Engineer: The target is Clp protease from Actinomycetes: MFERFSTEAREVVKAAQEEARSRGDRGIGTEHLLFALTRNEGPAGEALRGCGVFRGAAGDAVDALPDRDGLDAEALRVLGIDIDAVRDAAEDAFGPGALDAPRGPRRDRAPKGHIPFKPESKKVLELSLRQSLRLKHKYIGSGHILLGLLQDRRVPAARALTGAGVNLDALCDDVTRRIPPQAA

The starting nanobody, numbered sequentially along its chain, is: QWQLVESGGGLVQAGGSLRLSCTASGRLSGLVIMGWYRQTAGNEREWVAFIYSTGITEYADSVKGRFTISRDNAKNTVYLQMNSLKPEDTAVYYCARMDLLAESEEEGLYWGQGTPVTVSS

Co-folded model of the target and the binder:
Amino acid sequence: MFERFSTEAREVVKAAQEEARSRGDRGIGTEHLLFALTRNEGPAGEALRGCGVFRGAAGDAVDALPDRDGLDAEALRVLGIDIDAVRDAAEDAFGPGALDAPRGPRRDRAPKGHIPFKPESKKVLELSLRQSLRLKHKYIGSGHILLGLLQDRRVPAARALTGAGVNLDALCDDVTRRIPPQAA
Amino acid sequence: QWQLVESGGGLVQAGGSLRLSCTASGRLSGLVIMGWYRQTAGNEREWVAFIYSTGITEYADSVKGRFTISRDNAKNTVYLQMNSLKPEDTAVYYCARMDLLAESEEEGLYWGQGTPVTVSS
């Protein structure tokens, strides 16, 4: 029998797409998976909330990351680099919005349909199957997605949790204990 | 429309080798996993090996160290190199394409026609 996402795991993935859509993001990142997991009613959500990681805390932790996918304006400002001046020069040369994703009314247009997974998020979801196989489970649930997210600790969501002071080994152990051997 | 074409099965002596191939129509993209299952008479299909879109591989314990799954993206083809074959490996081998995010098994799982492998003593 081939392992597949349970109903709760598919709901996590759908919620991650809605998180990306609501932020106007063009791709589903590991941060959106984390946000969706914090709201999950199953093992992943229970483990995250058990160590104080609610949706708001996850958002704050992600927002505190330096160099996530672009320039960190505050870090650059500390170094004497004016990100607004760089933006103005680029827009003078290439037109308004040259450095930005679509903004204002256009943000809603970019994610009208299916929002694709970023490469690291695809890897997290594929590693959730590895975690299910390792535990000898025949389904993929929310807990396996969280374990997959924590397997490569350099992904943005895992770095955010570390930066917020979460003990990732303890989190892995806790969610593993919560995952039932068969889907509910 | 997805189609899977398998080849490479047959009769081989114990200790021998075979290489199975599976060519998929269309691109291997998204959250799609390719792999191999096998089935003996009177039993359910069991998984043998998977290869992820990222190139990561998984093996069932019974074949680990003897079988190797690989992919040629230019040809949309997945291979299963089977070495040190045992009579217990005798089965019909099925190529499978799986979309982990499909809402139903019918939409998310495609099988090849199967290729018989017989390992004689």
């Amino acid at each position: 029998m081939f392992e597949r996402f349970s109903t709760e795991a598919r709901e996590v993935v759908k919620a991650a797409q809605e998180e990306a859509r609501s932020r106007g993001d063009r791709g589903i990142g590991t941060e959106h998976l984390l946000f969706a997991l914090t709201r999950n009613e199953g093992p992943a959500g229970e483990a995250l909330r058990g160590c104080g990681v609610f949706r708001g805390a996850a958002g704050d932790a992600v927002d505190a990351l330096p160099d996530r996918d672009g320039l960190d304006a505050e870090a650059l400002r500390v170094l004497g680099i004016d990100i607004d001046a760089v933006r103005d020069a680029a827009e003078d040369a290439f037109g308004p919005g040259a450095l930005d994703a679509p903004r204002g009314p256009r943000r809603d247009r970019a994610p009208k349909g299916h929002i694709p997974f970023k490469p690291e998020s695809k890897k997290v979801l594929e590693l959730s199957l590895r975690q299910s196989l390792r535990l000898k489970h025949k389904y993929i649930g929310s807990g396996h997605i969280l374990l997959g997210l924590l397997q490569d600790r350099r992904v943005p969501a895992a770095r955010a949790l570390t930066g917020a002071g979460v003990n990732l080994d303890a989190l892995c152990d806790d969610v593993t204990r919560r995952i039932p051997p068969q889907a509910a | 429309q997805w189609q899977l074409v398998e080849s490479g099965g047959g009769l081989v002596q114990a200790g021998g080798s075979l290489r199975l191939s599976c060519t998929a129509s269309g691109r291997l993209s998204g959250l799609v996993i390719m792999g191999w299952y096998r089935q003996t008479a009177g039993n359910e299909r069991e998984w043998v090996a998977f290869i992820y879109s990222t190139g990561i591989t998984e093996y069932a314990d019974s074949v680990k160290g003897r079988f190797t799954i690989s992919r040629d993206n230019a040809k949309n083809t997945v291979y299963l190199q089977m070495n040190s074959l045992k009579p217990e490996d005798t089965a019909v081998y099925y190529c499978a394409r799986m979309d982990l995010l499909a809402e139903s098994e019918e939409e998310g799982l495609y099988w090849g026609q199967g290729t018989p492998v017989t390992v004689s003593s």

Analyst: All structures and binding changes here are computed predictions, unconfirmed by measurement.

Engineer: The first swap is E58W, in the binder's CDR2. Glu58 lies against the target's Arg130 and Leu133 and forms a salt bridge with that arginine. Does predicted binding go down?

Analyst: Yes, it is predicted to fall sharply, so the starting design remains the template on which mutants are built. The mutant cannot be placed reliably on the target. The likely cost is exchanging a negative charge beside Arg130 for a bulky, neutral ring.

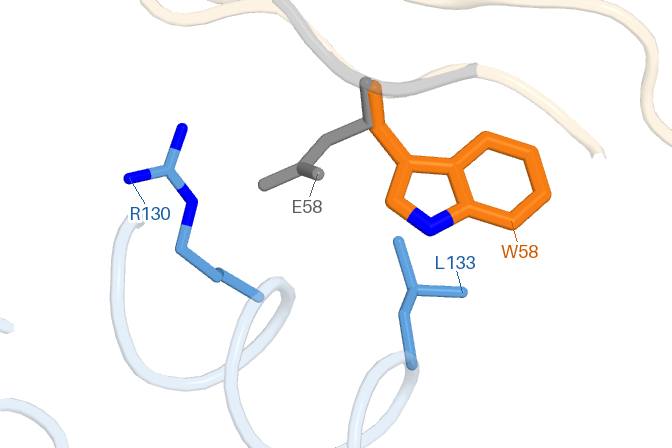
E58W is overlaid on the template's pose, with the old side chain gray, the new one orange, and target residues Arg130 and Leu133 blue. Here and below, any dashes link polar atoms that lie close in one sampled model; some don't hold up in repeat predictions, and the text doesn't count them.

Engineer: In CDR3, Leu101 nestles against the target's Phe5, Val13 and Phe117. Does L101N leave binding unchanged?

Analyst: No, modelled binding drops a long way, and no dependable pose emerges. Asparagine is close to leucine in size but polar, so it probably gives up water without finding hydrogen-bond partners among those hydrophobic side chains.

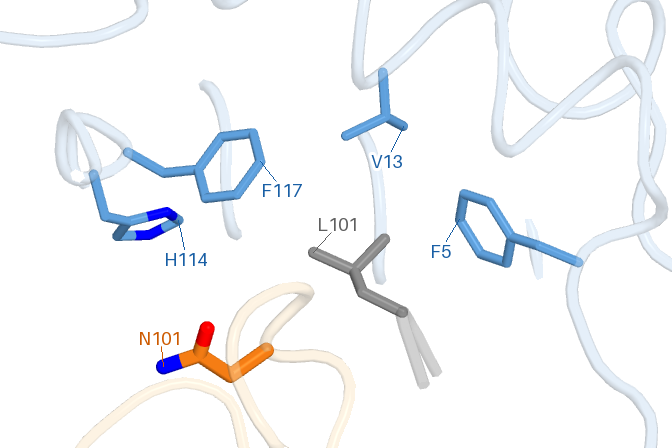
L101N is overlaid on the template's pose near target residues Phe5, Val13 and Phe117.

Engineer: E58Y puts tyrosine in place of the glutamate that meets the target's Arg130 and Leu133. Is the target held more firmly than by the template?

Analyst: No, far less firmly in the prediction, with an uncertain pose. Tyrosine can form hydrogen bonds, but like tryptophan it is large and uncharged, and presumably cannot replace the salt bridge.

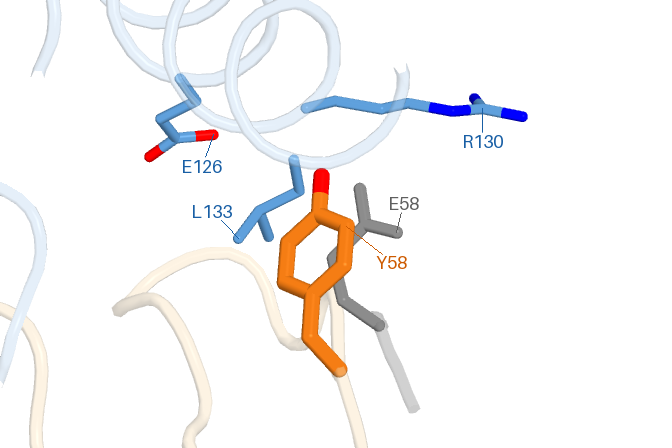
E58Y is shown with target residues Glu126, Arg130 and Leu133.

Engineer: Next come F50W, S53N and L101I together. In CDR2, Phe50 touches the target's Phe2, Leu129 and Leu133, and Ser53 hydrogen-bonds to its Glu126. Binder Leu101 meets the target's Phe5, Val13 and Phe117. Does binding weaken?

Analyst: Yes, the computed loss is large, and the new contacts are unresolved. A larger ring or differently branched chain may fit poorly even while staying hydrophobic, but no single swap can be blamed.

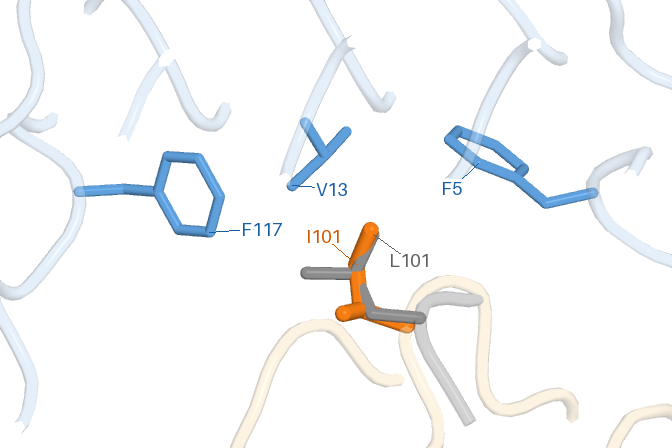
L101I is shown with target residues Phe5, Val13 and Phe117.

Engineer: F50L with E58L replaces both the ring against the target's Phe2, Leu129 and Leu133 and the acid paired with its Arg130. Does binding stay level?

Analyst: No, it is expected to drop steeply, and no pose is trustworthy. This fits a need for the acid at binder position 58, although losing the ring may also matter.

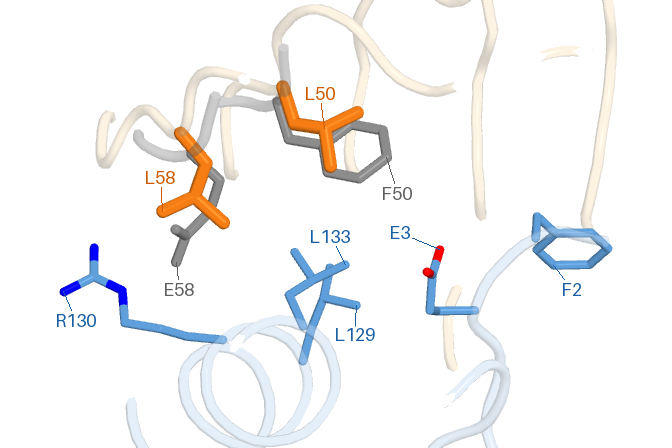
E58L and F50L are shown with target residues Phe2, Leu129, Arg130 and Leu133.

Engineer: Leu31, in CDR1, rests on the target's Lys122, Leu125 and Glu126, and binder Ser53 hydrogen-bonds to that same glutamate. Do L31S and S53Y give a firmer hold?

Analyst: No, the predicted hold is weaker, though the loss is smaller than in the preceding mutants. The binder's placement is unclear. Serine may cover too little of the helix, or tyrosine may crowd it.

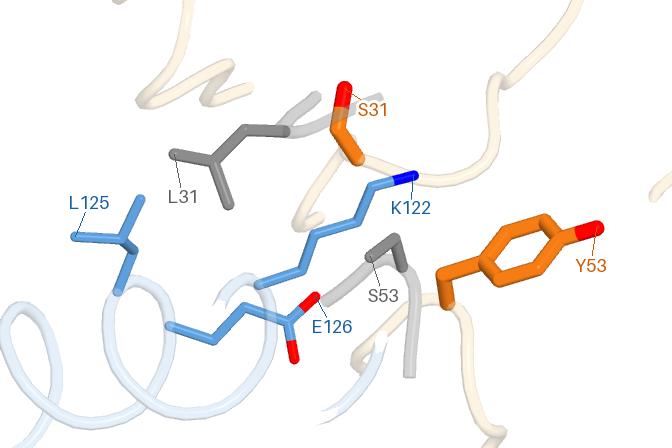
L31S and S53Y are shown with target residues Lys122, Leu125 and Glu126.

Engineer: Now take Y52R with L101H. Tyr52, in CDR2, lies on the target's Glu126 and Leu129 and hydrogen-bonds to the backbone of its Arg130. Binder Leu101 occupies the hydrophobic patch around target Phe117. Does binding go down?

Analyst: Yes, by a wide margin in the prediction, with no settled pose. Both swaps bring more polar groups to nonpolar surfaces, so either could be responsible.

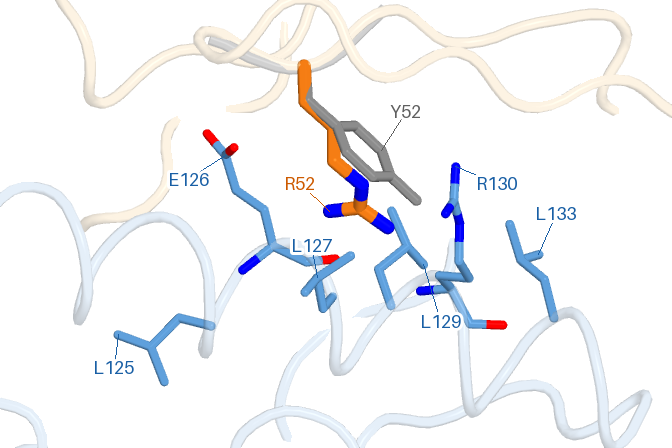
Y52R is overlaid on the template's pose near target residues Glu126, Leu129 and Arg130.

Engineer: E58D shortens the acid touching the target's Arg130 and Leu133 by one carbon. Does it leave binding unchanged?

Analyst: No, predicted binding goes up, and this mutant becomes the template. Asp58 keeps the salt bridge without the earlier packing. Meanwhile, target Phe2 gains contact with binder Trp111 and loses it with binder Met98. Given the neutral replacements, charge seems to be what matters, and the shorter acid may position it better.

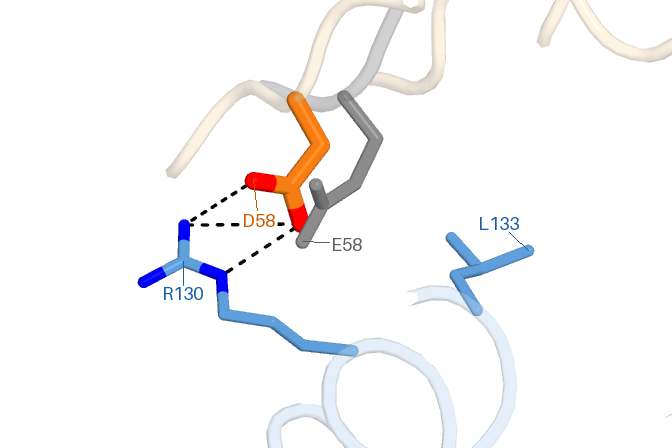
E58D is shown with target residues Arg130 and Leu133.

Engineer: Ile33, in CDR1, touches target Leu129, while Thr57, in CDR2, hydrogen-bonds through its backbone to target Arg130. Do I33V and T57I hold the target more firmly than the new template?

Analyst: Yes, more firmly as modelled, and both are carried forward. Each position keeps its contact. Binder Ile56 now reaches target Leu127, and the backbones of binder Thr54 and Leu100 gain hydrogen bonds to the target's Glu126 and Phe5 backbone, respectively. The loops may seat better, though the two swaps' contributions cannot be separated.

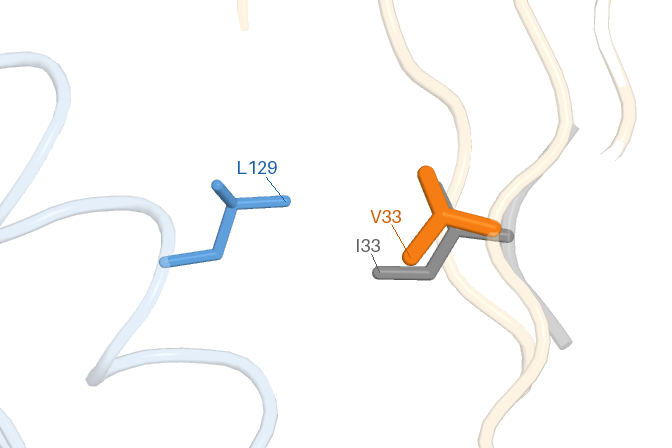
I33V is shown beside target Leu129, with the old binder overlaid on the new pose.

Engineer: Y52N removes the ring lying across the target's Glu126 and Leu129. Does binding fall?

Analyst: Yes, computed binding falls heavily, and the mutant finds no convincing placement. Asparagine is probably too small and polar to cover the helix as tyrosine does.

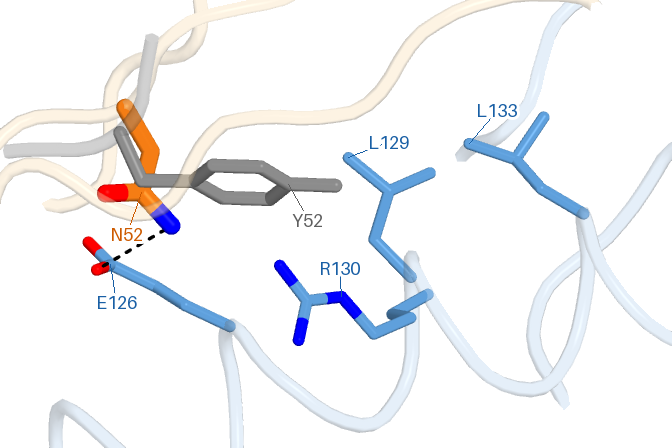
Y52N is shown with target residues Glu126, Leu129, Arg130 and Leu133.

Engineer: Within CDR3, L101N is now paired with E103S. The leucine sits against the target's Phe5, Val13 and Phe117, whereas the glutamate only grazes its Arg4, Arg10 and Lys14. Is binding unchanged?

Analyst: No, it is predicted to be much weaker. Asn101 just brushes target Val13, as Ser103 does target Arg10. Binder residues Ile56, Ile57 and Leu100 also lose contacts. Since L101N alone is so costly in the starting design, lost hydrophobic packing is the likelier cause.

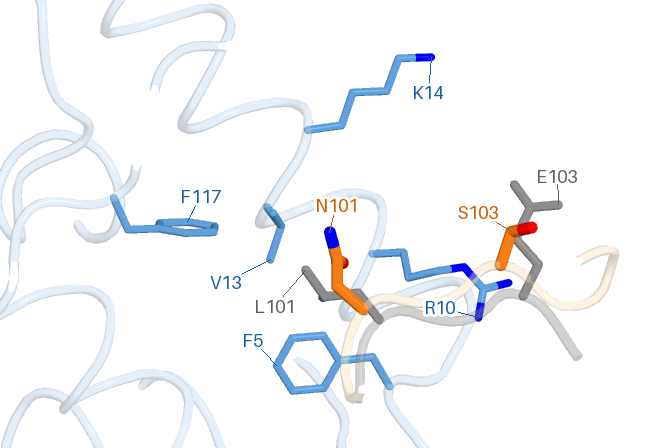
L101N and E103S are shown with target residues Phe5, Arg10, Val13, Lys14 and Phe117.

Engineer: In this template, binder Phe50 touches the target's Leu129 and Leu133, and the backbone of Ala102, in CDR3, hydrogen-bonds to target Arg10. Do F50R and A102Y tighten the hold?

Analyst: No, the modelled hold is far looser, with no reliable contacts to read. Burying a charge against two leucines is plausibly expensive, but the added tyrosine could interfere too.

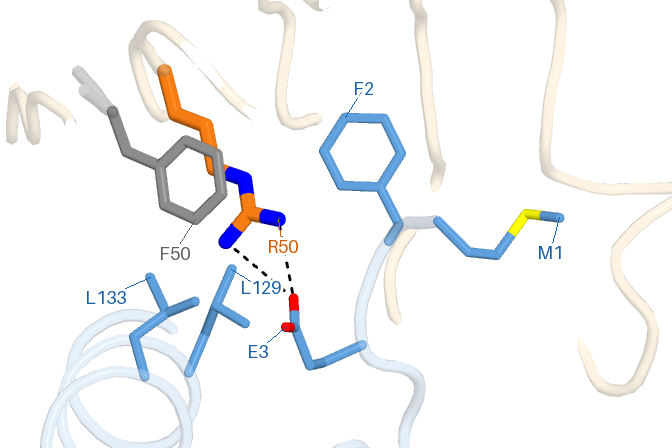
F50R is shown with target residues Phe2, Glu3, Leu129 and Leu133.

Engineer: F50H changes that same ring beside the target's two leucines, and E105G removes a CDR3 side chain touching target Phe2. Together, do they lower binding?

Analyst: Yes, predicted binding is lower. His50 touches target Phe2 instead of the leucines, and Gly105 makes no lasting contact. Binder Ile57 loses its bond to target Arg130, and binder Leu100 leaves target Leu129. Histidine may be too polar here, or glycine may loosen CDR3.

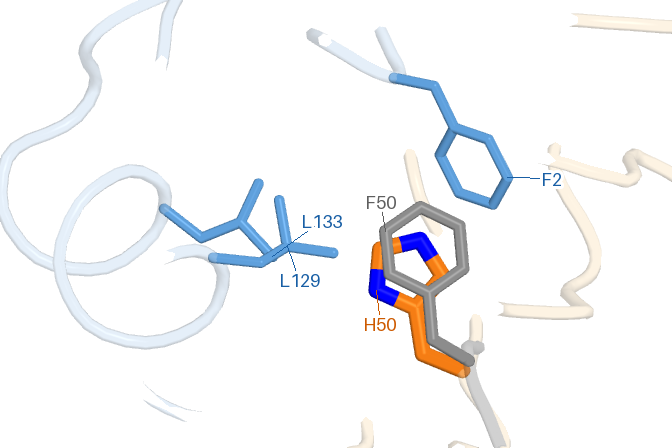
F50H is shown with target residues Phe2, Leu129 and Leu133.

Engineer: Binder Ile57 bonds through its backbone to target Arg130, and binder Leu101 still meets the target's Phe5, Val13 and Phe117. Do I57G and L101R leave binding where it is?

Analyst: No, a large drop is predicted. Gly57 has no stable contact, and Arg101 merely skims the target's Val13 and Phe117. The binder shifts, bringing its Leu100 onto target Glu126 while its Thr54 lets go of that residue. The hydrophobic patch probably disfavors a charge, and glycine may also unsettle CDR2.

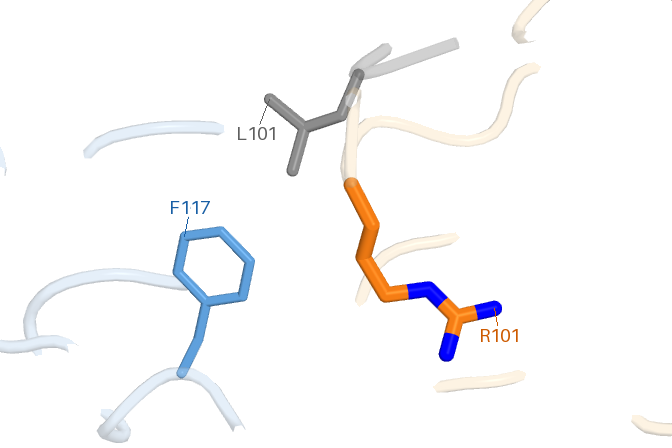
L101R is shown beside target Phe117, with the old binder overlaid on the new pose.

Engineer: Binder Ser53 hydrogen-bonds to target Glu126 through both backbone and side chain. Does S53K bind the target more firmly?

Analyst: No, about as firmly in the prediction, so the template keeps serine. Lys53 retains only the backbone bond and forms no salt bridge, despite the nearby acid. That suggests the serine hydroxyl is dispensable.

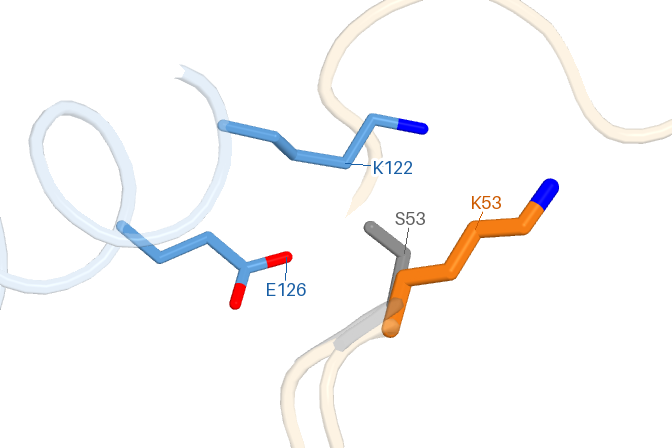
S53K is shown with target residues Lys122 and Glu126.

Engineer: T54S and I56L both lie in CDR2. Thr54 touches the target's Lys122 and Glu126, hydrogen-bonding to the latter, and Ile56 rests on the target's Lys123 and Leu127. Does binding go down?

Analyst: No, computed binding goes up instead, and both swaps join the template. Ser54 keeps the bonds to Glu126, while Leu56 lies against target Arg130 in a shifted pose. Binder Leu100 trades target Leu129 for Glu126 and loses its backbone bond to target Phe5, and binder Ser53 loses its side-chain bond. Packing along the arginine may help, but these mixed changes do not clearly explain the gain.

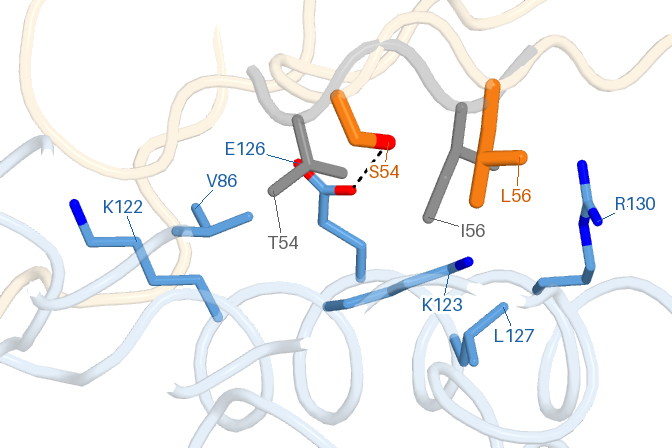
T54S and I56L are shown with target residues Lys122, Lys123, Glu126, Leu127 and Arg130.

Engineer: Leu100, in CDR3, now contacts the target's Phe5 and Glu126. Does L100E leave binding unchanged?

Analyst: No, expected binding falls sharply, and the pose becomes doubtful. Glutamate would sit between a hydrophobic ring and another acid, probably adding repulsion while sacrificing packing.

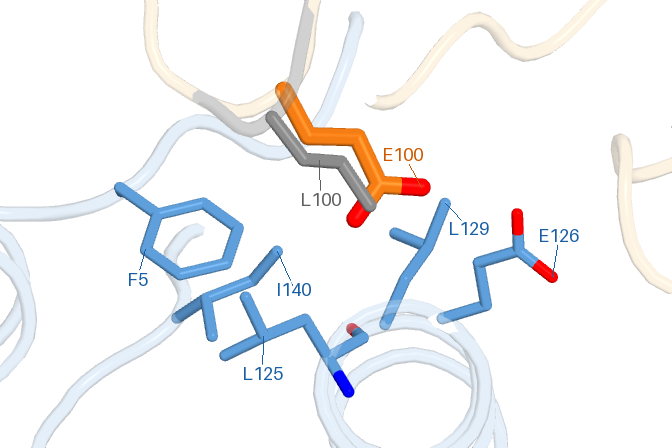
L100E is shown with target residues Phe5, Leu125, Glu126 and Leu129.

Engineer: Consider L28S, S53A and S104T. Leu28, in CDR1, has no persistent target contact, the backbone of binder Ser53 bonds to target Glu126, and Ser104, in CDR3, only brushes target Arg10. Is the target held more firmly?

Analyst: Yes, more firmly in the prediction, and all three are kept. Ser28 still makes no lasting contact, Ala53 preserves the backbone bond, and Thr104 still grazes Arg10. The contacts do not explain the improvement.

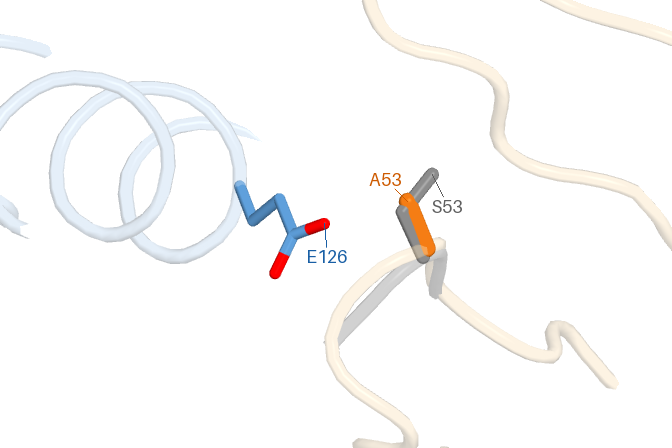
S53A is shown with target Glu126.

Engineer: Which design is best overall?

Analyst: That last mutant, carrying L28S, I33V, S53A, T54S, I56L, T57I, E58D and S104T. It is predicted to bind far better than the start, with a confidently modelled interface.

Its sequence is: QWQLVESGGGLVQAGGSLRLSCTASGRSSGLVVMGWYRQTAGNEREWVAFIYASGLIDYADSVKGRFTISRDNAKNTVYLQMNSLKPEDTAVYYCARMDLLAETEEEGLYWGQGTPVTVSS

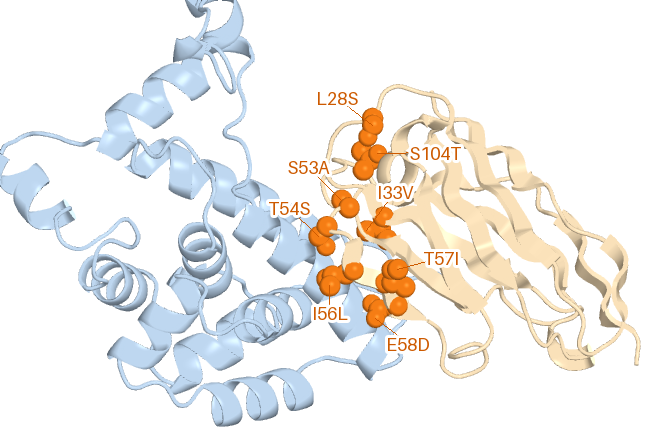
The whole final complex shows the target in pale blue and the binder in pale orange, with side chains that differ from the start as orange spheres.

Engineer: What does this target want from a binder?

Analyst: The predictions favor polar anchors on two charged residues of one target helix. Target Arg130 pairs with an acid at binder position 58, preferably aspartate. Target Glu126 takes backbone hydrogen bonds from binder positions 53 and 54, plus one from a small hydroxyl side chain at 54. Alanine suffices at 53.

Around those anchors they favor hydrophobic cover: binder Phe50 and Tyr52 over the target's Leu133 and Leu129, and binder Leu100 and Leu101 against its Phe5 and Phe117. Aliphatic residues at binder positions 31, 33, 56 and 57 also appear suitable, though the evidence for these, as for Phe50, comes from combined swaps.

They disfavor large neutral residues at 58, losing the ring at 52, an acid at 100, and polar or charged residues at 101. At this interface, the predicted gains come mostly from modest changes in shape that preserve the existing chemistry.